# Substitutions in a minibinder for a DUF4332 domain-containing protein

The target is a DUF4332 domain-containing protein from Candidatus Bathyarchaeota archaeon.

Target sequence: MEEEKPEVAAPKTFIELTKVKGIGPKWSERLRNAGVNSADELAKCNSKELAEKLGVSEKIVSRWIRNANEIVANK

Starting binder sequence: MSEKLIEFFAKKFRKEGKEFMEEFGEDFKESGWSKKEFLFFFAAIVDEKEGLNLSDEEIEELADELLKIIFN

Structure prediction before any mutation:
């Protein structure tokens, strides 16, 4: 079982951006255009840098990142 | 939280909220954000534009008060 799952082919490590509270189809597309393709990647982002890149308030991005971290941790 | 500040933000929402709802409201509703979280986002943007330098706690209190005025 484990031997057939390289980390690239493990779908359960890929969490869609739209599962993050506050992110729907529109902002998930904008995040992907900015190079953020999953909740796991979003959880690692710097809130100031991402907010500047997207042109949104850092306060909102910080909440997106916090919510992404909770999902990644399965909580 | 002063009533004048709350009225200022309520006035801004009545004036600009329709466009804001069209731009961001669908995503927030589809993604499971509550009405309070939506108002927090709106207030945070207005705070940044107006240069009021409100804390996250102050913006959260504003969202609570606006929720009572706008959505109920």
């Amino acid at each position: 079982m484990e031997e057939e799952k390289p980390e690239v082919a493990a779908p359960k490590t890929f969490i869609e951006l739209t599962k993050v509270k506050g992110i729907g189809p529109k902002w998930s597309e904008r995040l992907r255009n900015a190079g953020v393709n999953s909740a796991d990647e979003l959880a690692k982002c710097n809130s100031k840098e991402l907010a500047e890149k997207l042109g949104v308030s850092e306060k909102i991005v910080s909440r997106w990142i916090r919510n992404a971290n909770e999902i990644v941790a399965n909580k | 939280m002063s009533e004048k500040l709350i009225e200022f933000f309520a006035k801004k929402f009545r004036k600009e909220g329709k466009e804001f709802m069209e731009e961001f409201g669908e995503d927030f509703k589809e993604s499971g954000w509550s009405k309070k979280e939506f108002l927090f986002f709106f207030a945070a943007i207005v705070d940044e534009k107006e240069g009021l330098n409100l804390s996250d706690e102050e913006i959260e209190e504003l969202a609570d008060e606006l929720l009572k005025i706008i959505f109920n």

All structures and binding outcomes here are computed predictions, not measurements.

## Trial 1: D27M/E48K

Problem: What happens if the binder trades two acidic residues, loop D27 and helix 2 E48, for methionine and lysine?

Solution: D27M/E48K is computed to be unfavorable. Neither this variant nor the starting design has a reliable placement on the target, so contacts cannot explain the result. The start remains the best design so far.

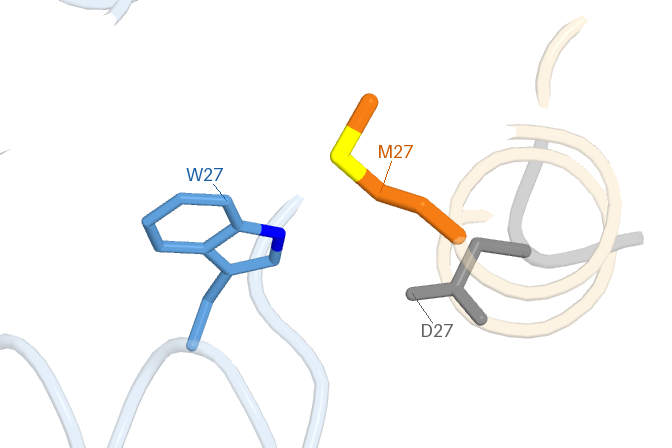
D27M near target W27, with the old binder laid onto the new pose, the old side chain gray, the new one orange and target residues blue. Here and below, any dashes link polar atoms that lie close in one sampled model; the text goes by what most predictions agree on, which may be fewer bonds.

## Trial 2: S31Q

Problem: What does a longer polar side chain do at binder loop position 31?

Solution: S31Q is computed to be neutral. Glutamine can reach farther than serine for a hydrogen bond, but the binder's placement stays uncertain. S31 is retained.

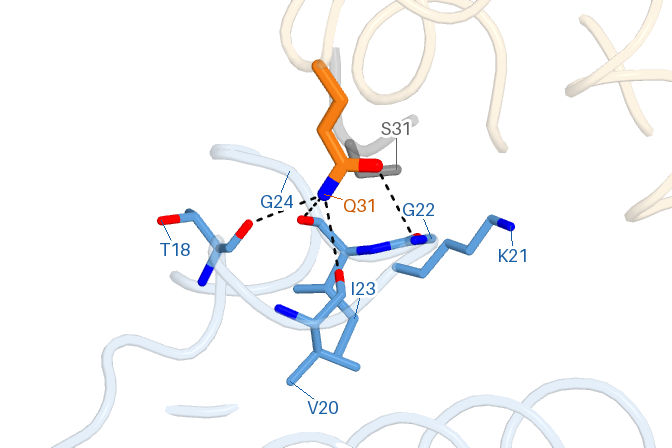
S31Q with target T18 and V20 through G24.

## Trial 3: D27E

Problem: Suppose binder D27 keeps its charge and grows by one carbon. What follows?

Solution: The computed effect of D27E is negligible, and D27 stays. There is still no dependable pose from which to read contacts.

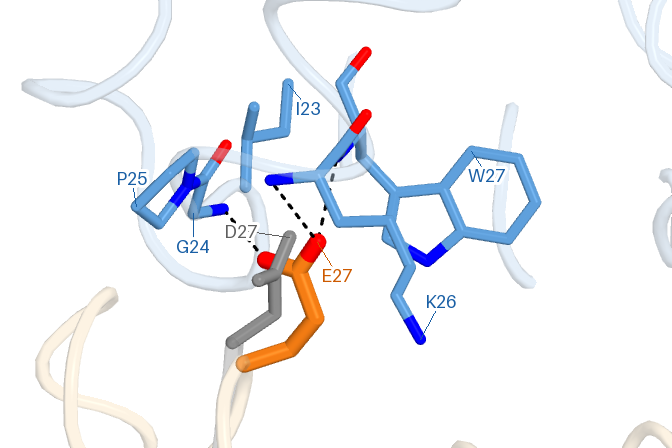
D27E with target I23, G24, P25, K26 and W27.

## Trial 4: S31Y

Problem: How does an aromatic ring fare in place of binder S31?

Solution: S31Y is computed to be neutral and is dropped. Tyrosine keeps a hydroxyl and adds a broad surface, yet, like glutamine, it leaves the binding mode unresolved.

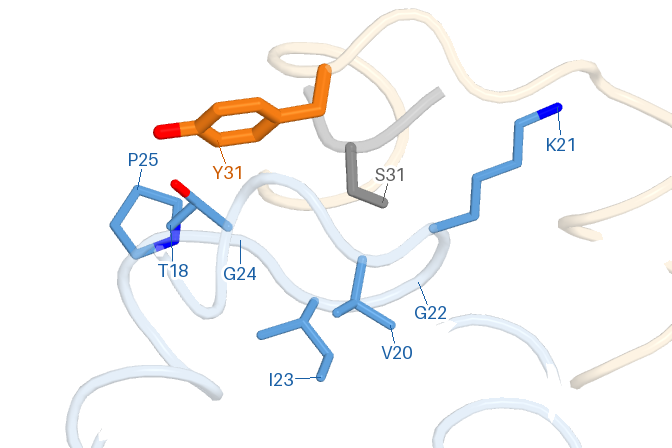
S31Y with target T18 and V20 through P25.

## Trial 5: E37G/F41L

Problem: In binder helix 2, what comes of removing the E37 side chain and exchanging aromatic F41 for leucine?

Solution: E37G/F41L makes essentially no computed difference and is not kept. Glycine generally destabilizes helices while leucine suits them, but without a trustworthy pose neither can be given an interface role.

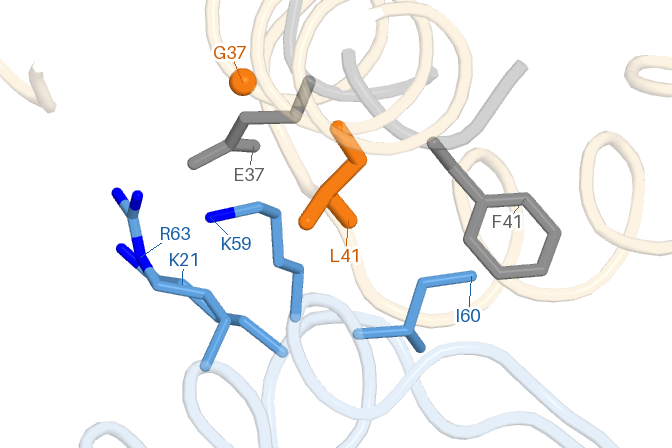
E37G/F41L with target K21, K59, I60 and R63.

## Trial 6: F41Q/E48Y

Problem: What if binder helix 2 loses a ring at position 41 and gains one at 48?

Solution: The pair F41Q/E48Y is computed to be neutral. How the binder sits remains unclear, and the starting sequence is still the best design so far.

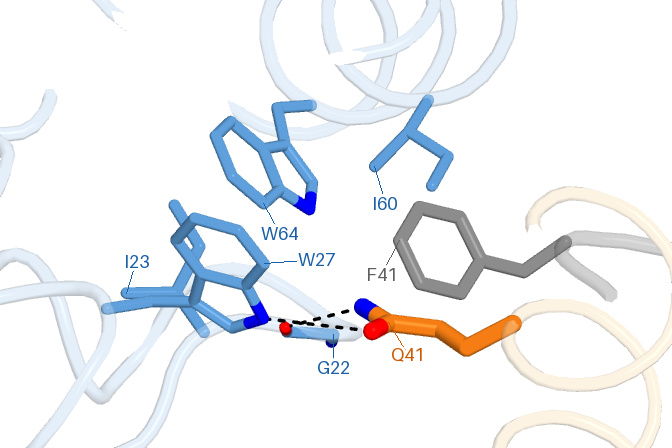
F41Q with target G22, I23, W27, I60 and W64.

## Trial 7: E30S/I45H

Problem: Binder loop E30 shrinks to serine, and hydrophobic I45 in helix 2 becomes histidine. What do you expect?

Solution: E30S/I45H is computed to be favorable and becomes the best design so far. The binder now adopts a defined pose, in which S30 grazes target G24 and P25 and H45 makes no lasting target contact.

Such slight contact hardly explains the gain. The substitutions may alter how the binder presents its other residues, and neither can be credited alone.

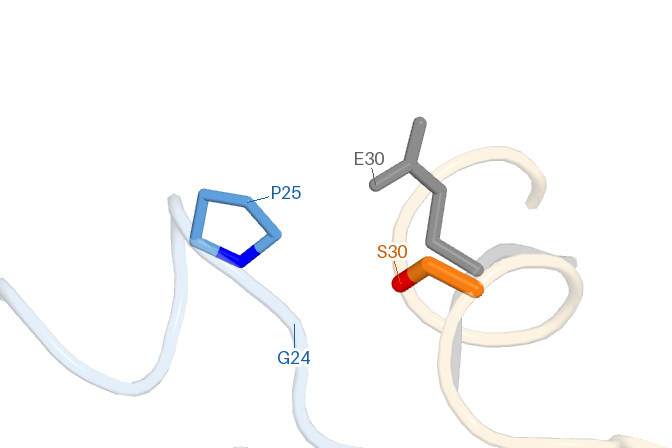
E30S with target G24 and P25.

## Trial 8: K36R

Problem: Does it matter which positive side chain occupies position 36 in binder helix 2?

Solution: K36R is computed to be neutral, so K36 stays. Neither side chain engages the target consistently and the charge is conserved, which plausibly leaves the interface undisturbed.

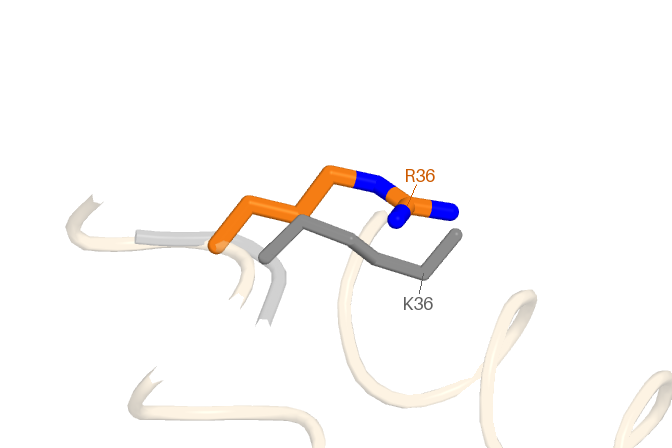
K36R, with no target residue close enough to be drawn.

## Trial 9: F24L/A44Q

Problem: What follows when F24 in binder helix 1 becomes leucine and A44 in helix 2 becomes glutamine?

Solution: Together, F24L/A44Q is computed to be unfavorable and is discarded. Beforehand, binder F24 rests against target W27, and binder A44 against target K59. Afterward, the pose is uncertain. Leucine may be a poor replacement for aromatic packing, or glutamine may crowd a space that fits alanine; this trial cannot separate the two.

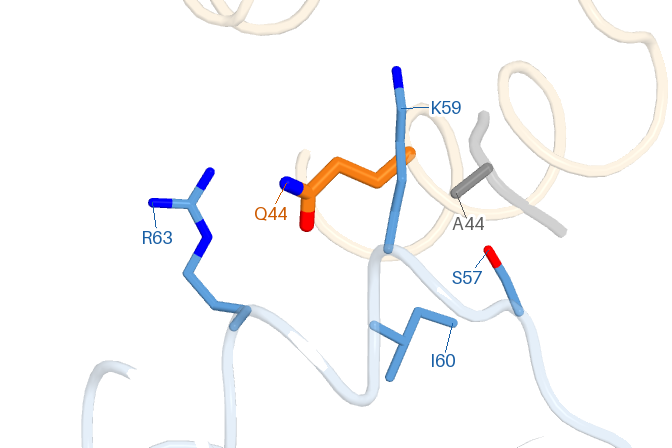
A44Q with target S57, K59, I60 and R63.

## Trial 10: D27F

Problem: How does the binder loop respond to phenylalanine at position 27?

Solution: D27F is computed to be unfavorable, and aspartate stays. Binder D27 nestles against target G24, K26 and W27 and hydrogen-bonds to their backbone, whereas the F27 variant cannot be placed reliably.

These target residues lie at the start of a helix, where exposed backbone NH groups welcome a carboxylate. Phenylalanine cannot supply those bonds, a likely reason for the loss. A preference for an acid also fits the earlier D27E and D27M/E48K results.

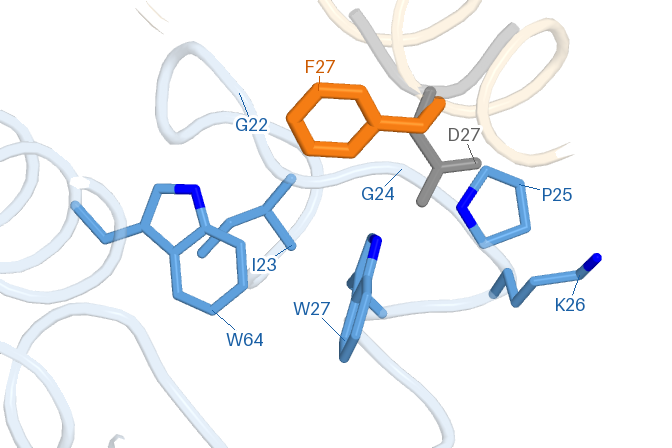
D27F with target G22 through W27 and W64.

## Trial 11: E23K

Problem: What does reversing the charge at E23 in binder helix 1 do?

Solution: The reversal, E23K, is computed to be unfavorable and is not kept. The backbone of binder E23 hydrogen-bonds to target K26, but with lysine there is no clear pose. Lysine has the same backbone, so the likelier cause is its charge, which may repel target K26 and nearby R30.

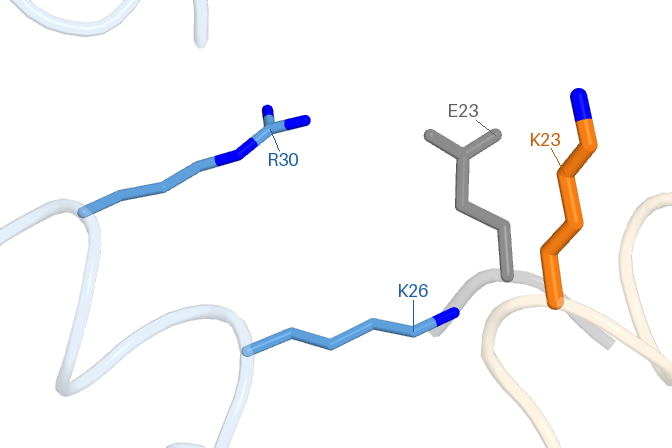
E23K with target K26 and R30.

## Trial 12: F24Y/L54V

Problem: Binder F24 gains a hydroxyl while loop L54 shortens to valine. How does the design fare?

Solution: F24Y/L54V is computed to be neutral and is not carried forward. Binder Y24 still lies against target W27, and V54 keeps the backbone hydrogen bond that L54 makes to target K59. Both interactions probably survive because their essential parts, a ring and a backbone, remain.

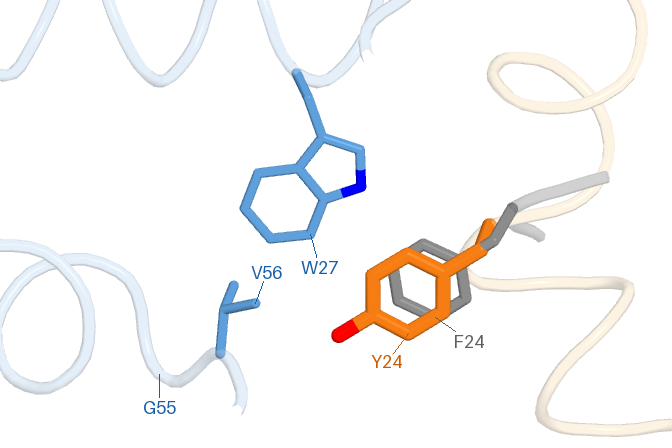
F24Y with target W27, G55 and V56.

## Trial 13: E48Y

Problem: What does tyrosine do at binder position 48 when it is the only new substitution?

Solution: E48Y is computed to be favorable and joins E30S/I45H in the best design so far. Binder E48 touches target S57, while Y48 spreads across the target loop at G55, V56 and S57. The flat ring appears to cover this loop better, although binder A44 loses its contact with target K59.

The neutral F41Q/E48Y trial includes the same substitution, so its value seems to depend on the surrounding sequence.

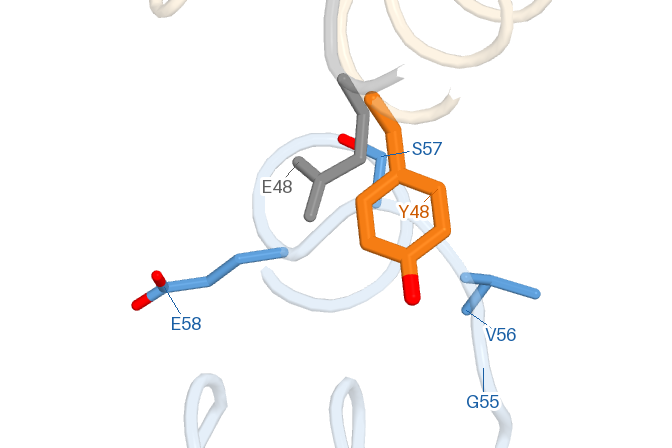
E48Y with target G55, V56, S57 and E58.

## Trial 14: F41D/D56E

Problem: What happens when F41 in binder helix 2 turns acidic and D56 in helix 3 lengthens to glutamate?

Solution: F41D/D56E is computed to be strongly favorable, and both substitutions enter the best design so far. Binder D41 keeps the contact that F41 has with target I60, and also lies against target R63, forming a salt bridge. Binder D56 has close contact and a salt bridge with target K59, whereas E56 only brushes target K59 and R66.

Elsewhere, binder F24 gains a backbone-to-backbone hydrogen bond with target G24 and packing against target I60 and W64. Binder D27 gives up its contacts with target G24 and its hydrogen bond to target K26. Charge pairing with R63 may drive this rearrangement, but neither substitution is tested alone.

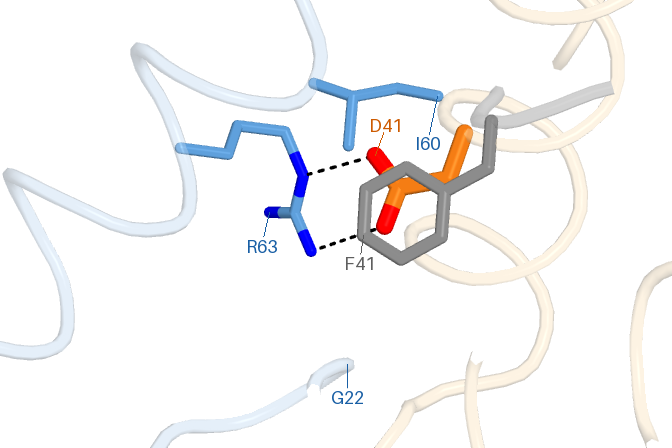
F41D with target G22, I60 and R63.

## Trial 15: F28L

Problem: What is the effect of replacing binder loop F28 with the smaller hydrophobic leucine?

Solution: F28L is computed to be strongly unfavorable and is rejected. Binder F28 has no persistent target contact, while L28 meets target G22. Binder E22, E23 and D27 also gain contacts, with target K26, W27 and I23 respectively.

However, binder F24 loses its backbone bond to target G24 and its packing against target W64, and binder E26 leaves target P25. F28 may support the loop's shape from within, and the new contacts apparently do not compensate.

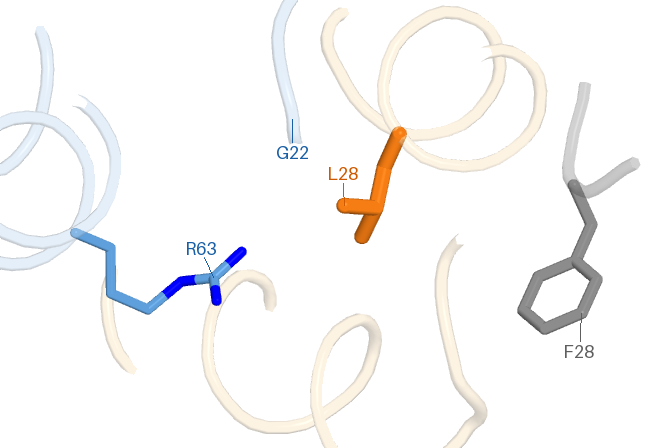
F28L with target G22 and R63, the old binder laid onto the new pose.

## Trial 16: K11R/F40M

Problem: Consider arginine for K11 in binder helix 1 and methionine for F40 in helix 2. What results?

Solution: K11R/F40M is computed to be unfavorable, so neither is kept. Binder position 11 makes no sustained target contact either way. Binder F40 leans on target R63, but M40 does not. Binder S31 also loses its backbone bond to target G22, although binder A44 regains contact with target K59.

Aromatic rings pair well with arginine's flat charged group, which makes F40M the likelier cause, though it is not isolated.

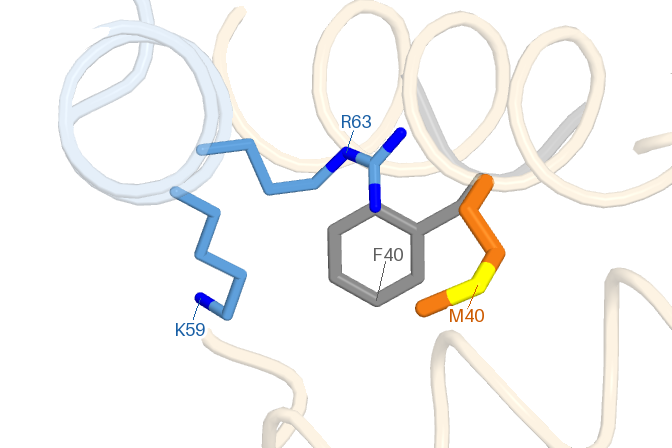
F40M with target K59 and R63.

## Trial 17: K35L

Problem: What if charged K35 in binder helix 2 becomes hydrophobic?

Solution: K35L is computed to be strongly unfavorable, and lysine stays. Neither residue holds a target contact, yet binder F24 parts from target I60, binder E37 loses its packing against target K21, and binder S31 loses its backbone bond to target G22. The effect is presumably indirect, and the contacts do not reveal its cause.

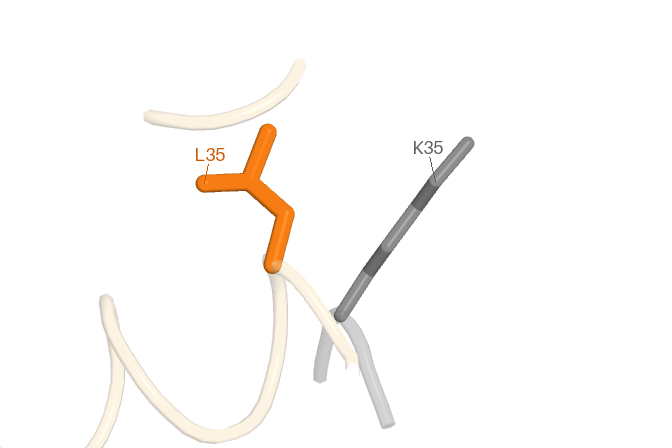
K35L, with no target residue near enough to be shown.

## What the target wants from a binder

The best design overall carries E30S/F41D/I45H/E48Y/D56E. It is computed to be far more favorable than the start, with a confidently predicted interface.

Final binder sequence: MSEKLIEFFAKKFRKEGKEFMEEFGEDFKSSGWSKKEFLFDFAAHVDYKEGLNLSEEEIEELADELLKIIFN

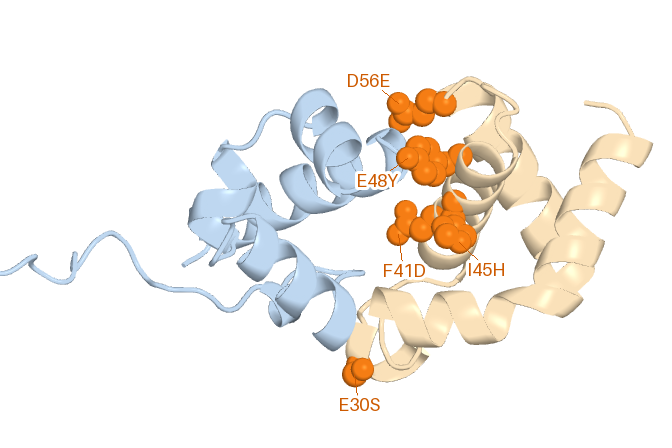
The final complex, with the target pale blue, the binder pale orange and side chains that differ from the start as orange spheres.

The predictions favor aromatic side chains at binder positions 24, 40 and 48. F24 sits against target W27, V56, I60 and W64, F40 against target R63, and Y48 over the target's G55 to S57 loop. Small binder A44 fits beside target I60, while binder E26, W33 and I59 meet target P25, G22 and K59 respectively.

They also favor acids facing the target's positive residues: binder E23 pairs with target R30, E37 with target K21 and R63, D41 with target R63, and D47 with target K59. The backbones of binder F24, S31 and L54 add hydrogen bonds to target G24, G22 and K59 respectively.

On the binder, the predictions disfavor lysine at 23 and, in the earlier designs where it is tried, a hydrophobic residue at 27. Losing the ring at 24 or 40, or enlarging 44, also looks risky, though that evidence comes from paired substitutions. Finally, they favor keeping F28 and K35: neither steadily touches the target, yet leucine at either position carries a large predicted cost.